# Edits to a 68-residue minibinder against a Methanophagales nucleotidyl transferase domain

The most distinctive residue of this site is an aspartate one position away from a second, in the paired-acid motif with which nucleotidyl transferases typically hold catalytic metal ions. The target was the polymerase nucleotidyl transferase domain-containing protein from a Methanophagales archaeon, and the binder was a small designed helical protein. Every structure and outcome below was computed; nothing was measured at the bench.

Target sequence: MPIYNELASIILKTEGVAKELQDSLSEIGVEAAFIYGSFASGKAGIDSDIDVFIIGEGNEDELIIKIREAERRLSREINYVLFTAKEFKRRERNKDPFVLNVLKEPKSMLVGDLSDLR

Starting binder sequence: MTYAEEVDELYREYRARLLAARPGEKEAIFNALLKDLNRARREHGGISAPSPERAKRYRRELRELVEQ

Predicted complex (target, then binder):
């Protein structure tokens, strides 16, 4: 059952990734955060980066420190975007293609709830 | 300036800075790159389809300079 074992390993890594990031981002106090892209859609490969969308007023220097620590623990690169809640709402209102696409795709919530920001 | 052009410019700037940096300076320079890449993505907005493979590849290459 080699394929089943690999699927279980991917699932466990995804679960561990979410918990690690949730813990790190909660310490910063961001308003919302979620994984998107290939990890959230279940299409992640062996070398896939982790894409994280972050909404908050927090200090980006502190965020970067936490992201870098998570990269080392997970042995994967983490790509993040950081929006303030005001900027996120403005982009959604103006139908920014990136924001609309992220809102349509599967997401794995780490912190908060998008309904309060819309 | 296009998103790709800005990412290319950031790569060249930060590569030169990392190559000239003392070891104790490299982490801060790399963290500044991450902030600039995030700003660039926000300002161009409309990257709905692309994996930002160019930026990811450059980031990976520059991370290796920090770790050496």
């Amino acid at each position: 059952m080699p394929i089943y074992n690999e699927l279980a390993s991917i699932i466990l890594k995804t679960e561990g990734v979410a918990k690690e990031l949730q813990d790190s981002l909660s310490e910063i106090g961001v308003e919302a955060a979620f994984i998107y892209g290939s990890f959230a859609s279940g299409k992640a490969g062996i070398d896939s980066d982790i894409d994280v969308f972050i909404i908050g007023e927090g200090n980006e220097d502190e965020l970067i420190i936490k992201i870098r620590e998570a990269e080392r623990r997970l042995s994967r690169e983490i790509n993040y975007v950081l929006f303030t809640a005001k900027e996120f709402k403005r982009r959604e209102r103006n139908k920014d293609p990136f924001v609309l696409n992220v809102l349509k795709e599967p997401k794995s919530m780490l912190v908060g709830d998008l309904s309060d920001l819309r | 300036m296009t998103y790709a052009e800005e990412v290319d410019e950031l790569y060249r700037e930060y590569r030169a800075r990392l190559l000239a940096a003392r070891p104790g300076e490299k982490e801060a320079i790399f963290n500044a790159l991450l902030k600039d890449l995030n700003r660039a993505r926000r300002e161009h907005g409309g990257i709905s389809a692309p994996s930002p493979e160019r930026a990811k590849r450059y980031r990976r290459e520059l991370r290796e300079l920090v770790e050496q």

The distinctive aspartate is the target's D49, and its partner is D51. With the target's E71 and E77, they give one side of the site a strong negative charge. The binder's helix 3 faced them with K56, R59, R60 and R63. Its helix 2 ran past a more mixed surface: the target's R68, I64, D61 and E60, then the strand residues Y80 to F83, and finally E87 and R91. Each round below changed the best design so far, and an edit was carried forward only when predicted binding improved.

## Round 1: K56→F

The binder's K56, in helix 3, formed a salt bridge with the target's D51 and lay against N79. The edit replaced this positive side chain with a neutral aromatic one. Predicted binding was reduced, and K56 was kept. F56 still touched N79 but had lost D51, probably because phenylalanine has no charge to offer an acid.

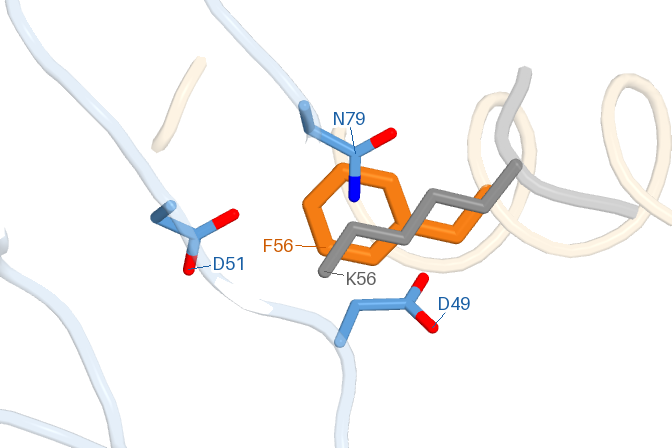
Close-up of K56→F, with the old side chain in gray, the new one in orange and the target's D49, D51 and N79 in blue. Dashes in these pictures mark polar contacts in a single prediction; the discussion ignores those that don't recur across predictions.

## Round 2: R41→F and R42→E

Both residues sit late in helix 2. The binder's R41 rested against the target's V81. R42 did more: it bridged to E87, hydrogen-bonded to the backbone of L82 and lay against F83, while its own backbone hydrogen-bonded to R91. The pair of edits was predicted to be severely damaging and was dropped. The model could not place the edited binder reliably, so its contacts are unknown. One likely factor is that R42→E set a negative charge where the binder had been pairing with the acidic E87.

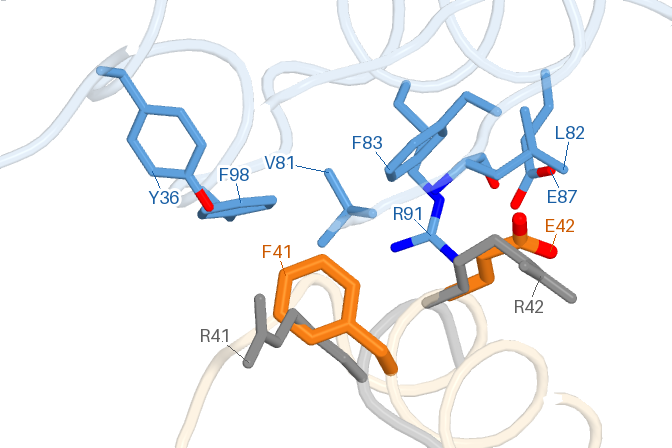
Close-up of R41→F and R42→E, the variant laid onto the earlier design's pose, with the target's V81, L82, F83, E87 and R91 among the residues drawn.

## Round 3: R59→Q and R60→N

In helix 3, the binder's R59 bridged to the target's E71 and E77 and hydrogen-bonded to N79 and to the backbone of I78. Its neighbor R60 bridged to D49 and E77. Both edits swapped charge for neutral polarity. Predicted affinity was essentially unchanged, so the best design so far stayed in place. Q59 kept the hydrogen bond to N79 and touched E77, where N60 made only slight contact. The binder's K56 lost D51 and N79, but R41 now reached N79 and the backbone of Y80, and R42 touched V81. These new contacts may have offset the lost charge pairs.

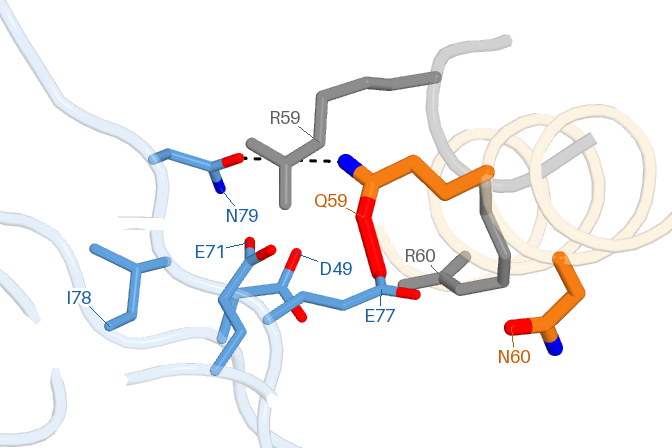
Close-up of R59→Q and R60→N with the target's D49, E71, E77, I78 and N79.

## Round 4: N38→R and G46→A

The binder's N38, in the middle of helix 2, hydrogen-bonded to the target's E60 and to the backbone of L82, and nestled against Y80, V81 and L82. G46, in the loop after the helix, made slight contact with D96 and P97. Together the edits were expected to reduce affinity greatly, and neither was kept. No trustworthy pose emerged. Arginine is much larger than asparagine, so crowding at position 38 is a plausible cause, though the loop edit was not tested separately.

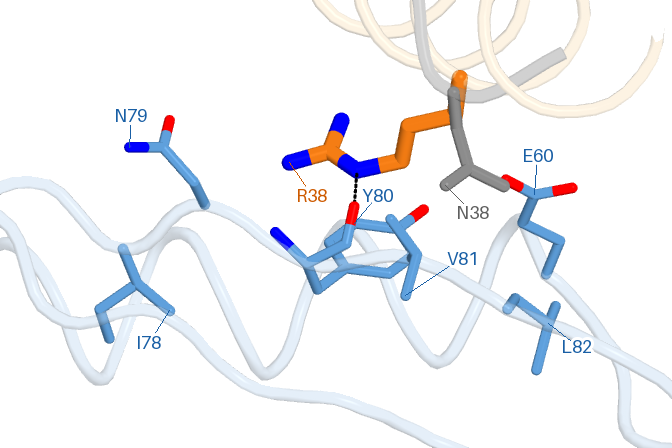
Close-up of N38→R with the target's E60, I78, N79, Y80, V81 and L82.

## Round 5: E27→K and R42→A

Near the start of helix 2, the binder's E27 bridged to the target's R68. R42 held the contacts described in round 2, with E87, L82, F83 and R91. The first edit reversed a charge and the second removed one. A large drop in predicted binding followed, and the earlier residues stayed. The binder's position could not be modelled with confidence. Both edits took away a favorable charge pairing, which may explain the loss, but the round cannot divide it between them.

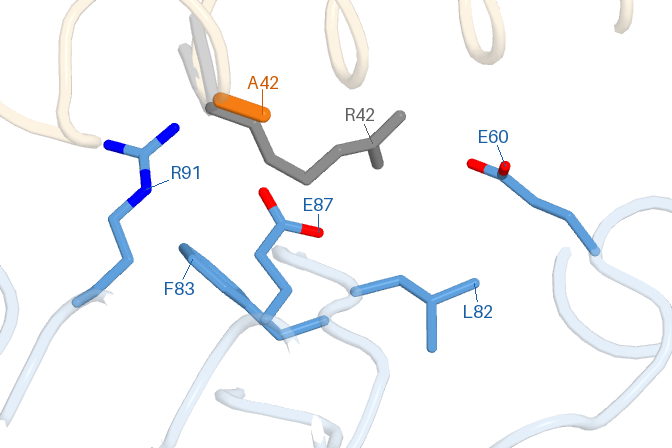
Close-up of R42→A, the variant laid onto the earlier design's pose, with the target's E60, L82, F83, E87 and R91.

## Round 6: P50→A and E61→A

Neither the binder's P50, at the start of helix 3, nor its E61, farther along, had a lasting contact with the target. The edits were predicted to be tolerated: binding was about the same, and the best design so far did not change. Neither alanine gained a lasting contact, which fits two positions with little at stake in the interface.

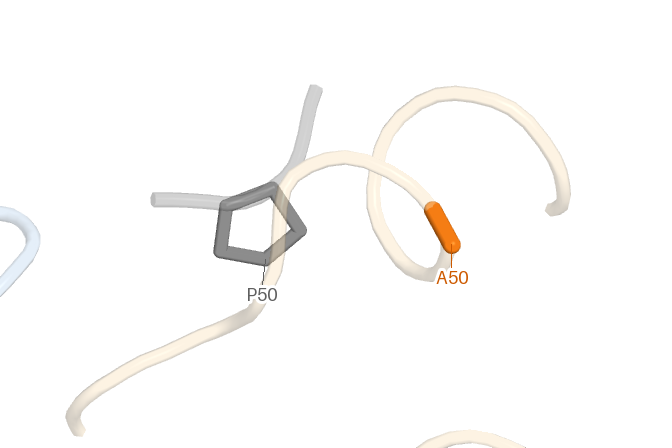
Close-up of P50→A, the old binder laid onto the new pose, with no target residue close enough to be drawn.

## Round 7: E27→D and N31→Y

The binder's E27 bridged to the target's R68, and N31, one helical turn later, lay against I64. The edits shortened the acid and put a large aromatic ring beside it. Predicted affinity decreased, and the design was not carried forward. Yet D27 kept the salt bridge, and Y31 touched both I64 and R68. The contacts therefore do not explain the loss.

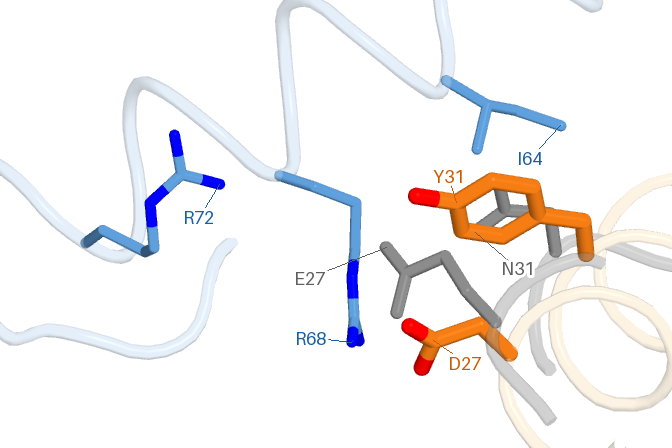
Close-up of N31→Y and E27→D with the target's I64, R68 and R72.

## Round 8: E27→A and N31→F

The same two binder positions changed again, starting from the same contacts: E27 with the target's R68, and N31 with I64. This time the acid was removed outright and the new ring had no hydroxyl. The combination was predicted to be highly damaging, and E27 and N31 remained. The pose was too uncertain to read contacts from. Alanine cannot pair with R68, which may have contributed.

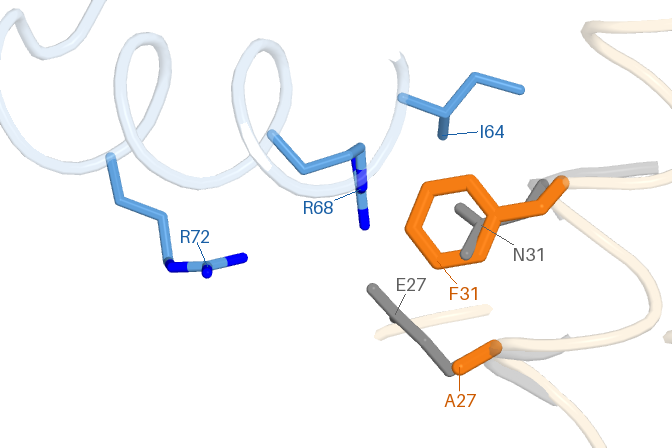
Close-up of N31→F and E27→A, the variant laid onto the earlier design's pose, with the target's I64, R68 and R72.

## Round 9: E27→L, N31→I and K35→L

These edits made a stretch of helix 2 greasy. The binder's E27 paired with the target's R68, N31 touched I64, and K35 bridged to D61 while resting against E60 and I64. Predicted binding was strongly reduced, and all three edits were dropped. Again no dependable pose was found. The likely problem is that leucines at 27 and 35 left the charged R68 and D61 without partners, though no single edit can be blamed.

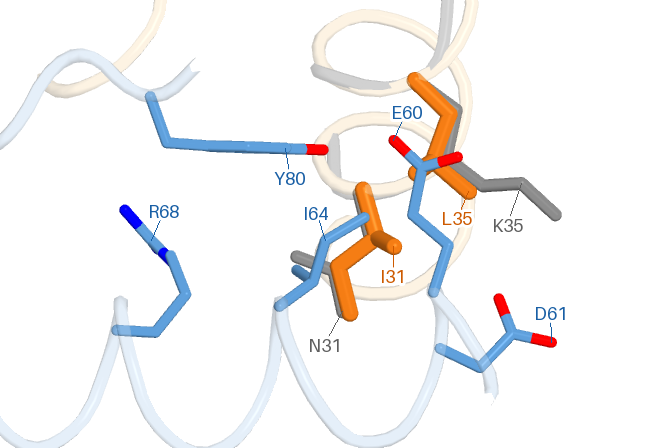
Close-up of K35→L and N31→I, the variant laid onto the earlier design's pose, with the target's E60, D61, I64, R68 and Y80.

## Round 10: R41→I

The binder's R41 had a single notable contact, with the target's V81. The edit exchanged its long charged side chain for a compact nonpolar one. Predicted binding was improved, and I41 was carried forward. It lay against V81 and F83, and its backbone hydrogen-bonded to R91. Elsewhere, the binder's A49 and P52 met P97 and F98, while N38 lost its hydrogen bond to E60. Isoleucine probably suits the nonpolar V81 and F83 better than arginine does.

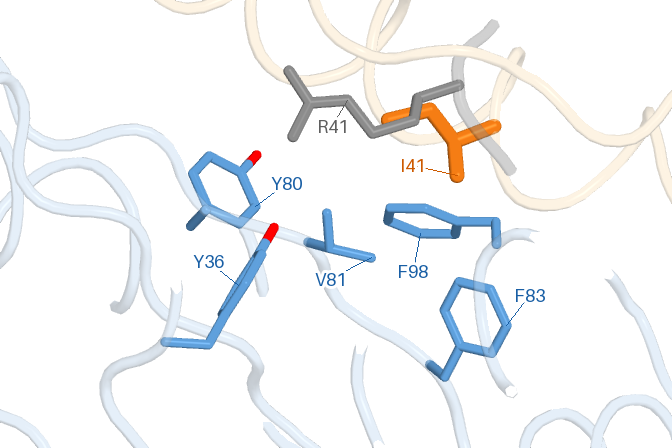
Close-up of R41→I with the target's Y36, Y80, V81, F83 and F98.

## Round 11: E6→H and N31→R

The binder's E6, in helix 1, had no lasting target contact, and N31 still lay against I64. The edits changed an acid to histidine and a neutral residue to a positive one. The pair was predicted to be advantageous, and both edits were kept. H6 remained without a contact. R31 still touched I64 but came near the target's R72, a like charge, and the binder's R42 lost a salt bridge with E60. The contacts leave the gain unexplained.

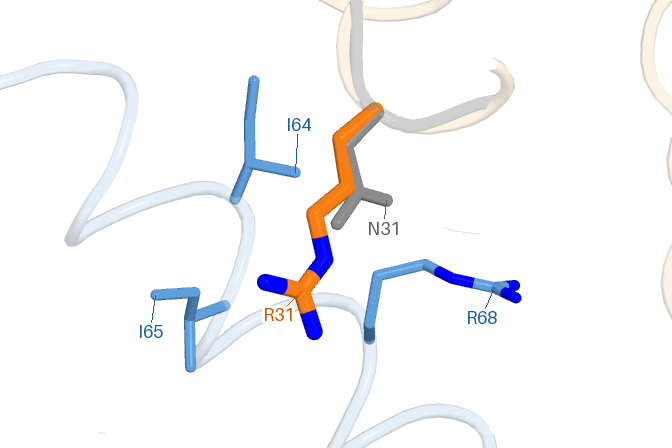
Close-up of N31→R with the target's I64, I65 and R68.

## Round 12: F30→P, I41→V and R59→P

The binder's F30 lay against the target's R68, I41 met V81, F83 and F98, and R59 bridged to E71 and E77 and hydrogen-bonded to N79. Two of the edits put proline inside helices. The set was expected to reduce affinity severely, and the best design so far was retained. The modelled pose could not be trusted. Proline tends to break helices, which is a likely cause, while the milder I41→V cannot be judged from this round.

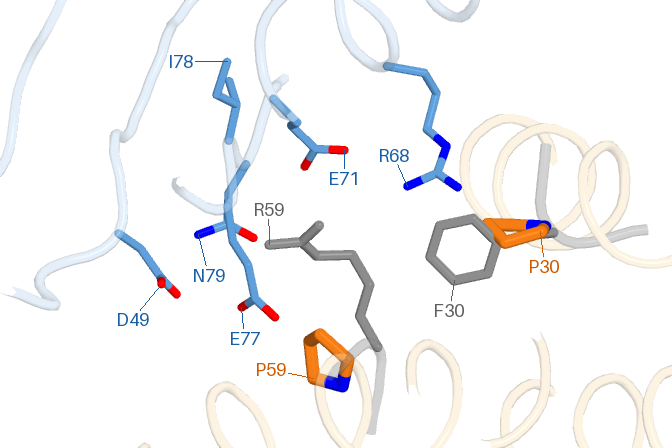
Close-up of R59→P and F30→P, the variant laid onto the earlier design's pose, with the target's D49, R68, E71, E77, I78 and N79.

## Round 13: E9→A, G45→P and R63→L

The binder's E9, in helix 1, had no lasting contact, and G45, in the loop, only grazed the target's R91 and D96. R63, in helix 3, bridged to E71 and E77 but also sat near the like-charged R68. Predicted affinity increased, and all three edits were carried forward. P45 lay against R91, and L63 kept contact with E77. N38 regained its hydrogen bond to E60, and the backbones of G46 and I47 hydrogen-bonded to D96 and F98. Relief of the repulsion between R63 and R68 may have helped, but the edits were not separated.

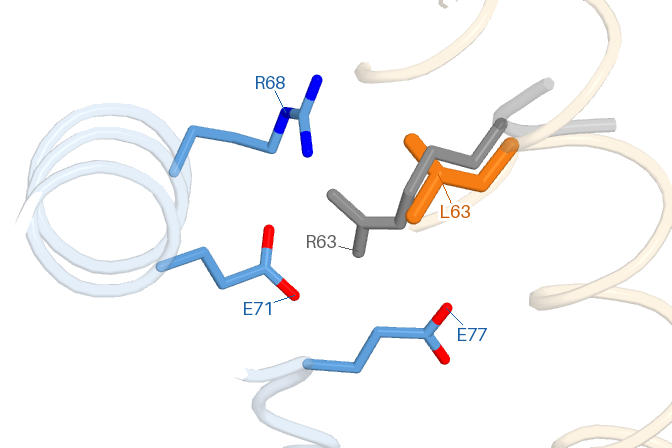
Close-up of R63→L with the target's R68, E71 and E77.

## Round 14: F30→Y, K56→Y and L63→V

The binder's F30 touched the target's R68, K56 bridged to D51 and lay against N79, and L63 met E77. Predicted binding was reduced, and none of the edits was kept. Y30 held its place on R68. Y56 touched N79 and hydrogen-bonded to the target's Y36 but no longer paired with D51, and V63 had only slight contact with R68 and E77. R59 gained a bridge to D49, while I41 and I47 lost contacts with F98. The missing charge pair at 56 is one plausible reason.

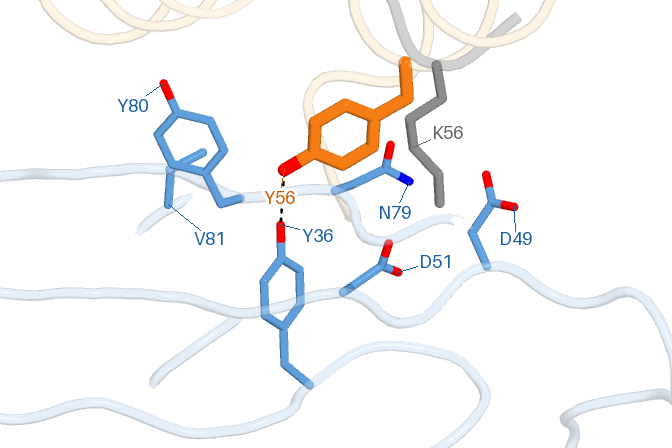
Close-up of K56→Y with the target's Y36, D49, D51, N79, Y80 and V81.

## Round 15: R31→N, N38→Q and R59→E

The first edit restored the starting residue at 31, where the binder's R31 touched the target's I64. N38 hydrogen-bonded to E60 and the backbone of L82, and R59 bridged to E71 and E77. The three edits together were predicted to be severely damaging and were rejected. No reliable pose was available. R59→E would have turned an acid toward the acidic E71 and E77, so repulsion there is a likely contributor.

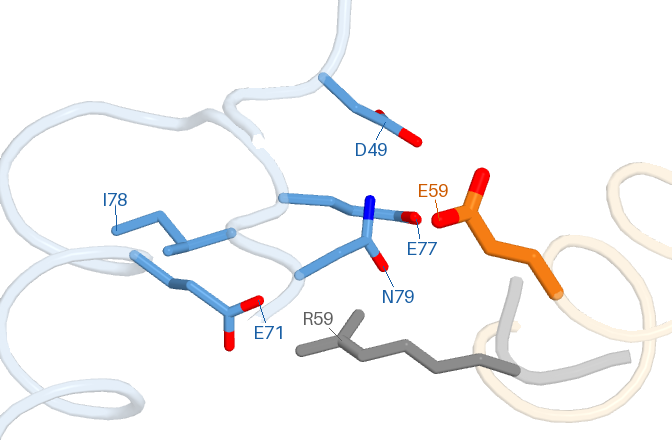
Close-up of R59→E, the variant laid onto the earlier design's pose, with the target's D49, E71, E77, I78 and N79.

## Round 16: N38→F

Here the binder's N38 changed alone. It still hydrogen-bonded to the target's E60 and to the backbone of L82, and lay among Y80, V81 and L82. Predicted affinity decreased sharply, and N38 stayed. The model offered no pose firm enough to describe. The likeliest reason is size: phenylalanine is far bulkier than asparagine.

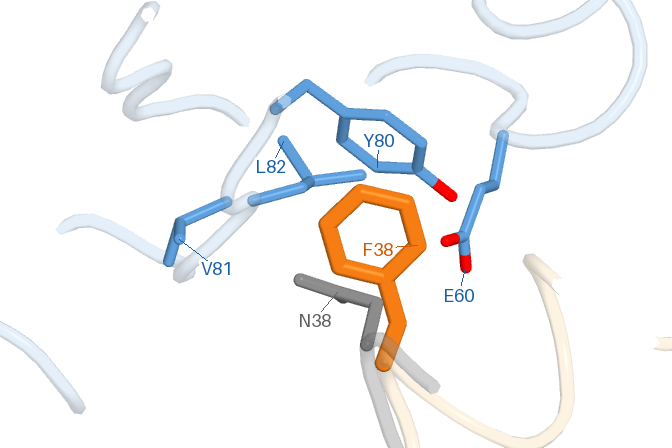
Close-up of N38→F, the variant laid onto the earlier design's pose, with the target's E60, Y80, V81 and L82.

## Round 17: R31→H and L34→I

The binder's R31 touched the target's I64. L34, next along the same helix, lay against I64 and R68, and its backbone hydrogen-bonded to Y80. The edits were expected to reduce affinity, and the best design so far stayed as it was. H31 met I64 and I65, and I34 met I64 and Y80, without the backbone hydrogen bond. The binder's R42 gained one to the backbone of L82, but N38 lost E60 and L82, and I41 lost F98. The contacts do not show which edit mattered more.

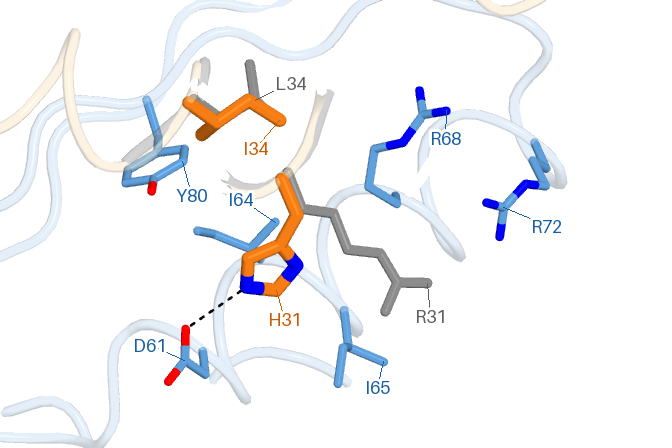
Close-up of R31→H and L34→I with the target's D61, I64, I65, R68, R72 and Y80.

## Round 18: N38→G and P52→M

The binder's N38 had the contacts described in round 16, while P52, early in helix 3, had none that lasted. One edit removed a side chain and the other added a long, flexible, nonpolar one. Predicted binding was improved, and both edits were carried forward. G38 only skimmed E60 and Y80, but M52 settled against the target's F98, and R42 hydrogen-bonded to the backbone of L82. K35 lost contact with E60, and I41 with F83 and F98. The new nonpolar contact at F98 may have helped, though the two edits were not separated.

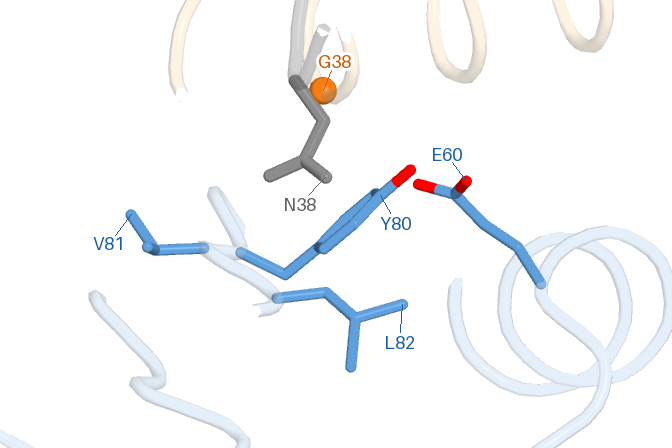
Close-up of N38→G with the target's E60, Y80, V81 and L82.

## Round 19: L63→P

The binder's L63, in helix 3, lay against the target's E77. The edit put a proline there. It was predicted to be damaging, and L63 was kept. P63 had no lasting contact, and R59 lost its bridge to E77 and came near the like-charged R68, although K35 regained E60. Proline's poor fit within a helix probably disturbed this region.

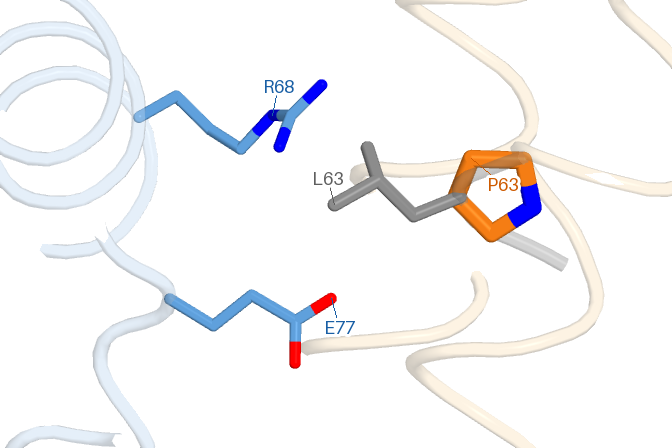
Close-up of L63→P with the target's R68 and E77.

## The final design

The overall best was the design from round 18. It differed from the start by E6→H, E9→A, N31→R, N38→G, R41→I, G45→P, P52→M and R63→L, and its predicted binding was far better than the start's. Its modelled interface was confident.

Final binder sequence: MTYAEHVDALYREYRARLLAARPGEKEAIFRALLKDLGRAIREHPGISAPSMERAKRYRRELLELVEQ

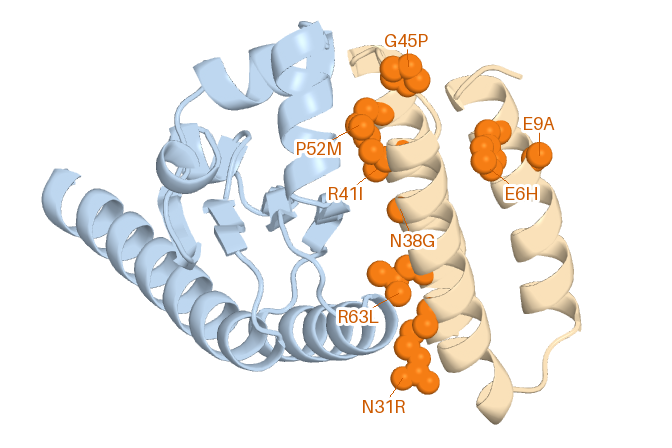
The whole final complex, with the target in pale blue, the binder in pale orange and the side chains that differ from the start as orange spheres.

## What this target wants from a binder

The predictions favor positive side chains on helix 3 facing the target's acids. K56 pairs with D51, and losing that charge to phenylalanine alone reduced predicted binding. R59 and R60 serve D49, E71 and E77, but neutral polar replacements were tolerated there, so neither charge is proven essential. An acid at 59 is best avoided, though it was tried only alongside other edits.

On helix 2, the predictions favor charges that match the target's: E27 toward R68 and R72, K35 toward D61, and R42 toward E60 and the backbone of L82. Every replacement at these positions lowered predicted binding, but always in company. Arginine was the best residue tried at 31, for reasons the contacts do not reveal.

Nonpolar side chains suit other spots. Isoleucine at 41, facing V81, was favored on its own evidence. Leucine at 63 and methionine at 52, near E77 and F98, arrived in favorable groups. Position 38 calls for something small: phenylalanine alone was severely damaging, larger polar residues failed in combinations, and glycine came with an improvement.

Proline within the helices is best avoided. It reduced predicted binding alone at 63 and was part of a failed set at 30 and 59, whereas in the loop at 45 it belonged to a favorable group. Positions 50 and 61, away from the target, matter little.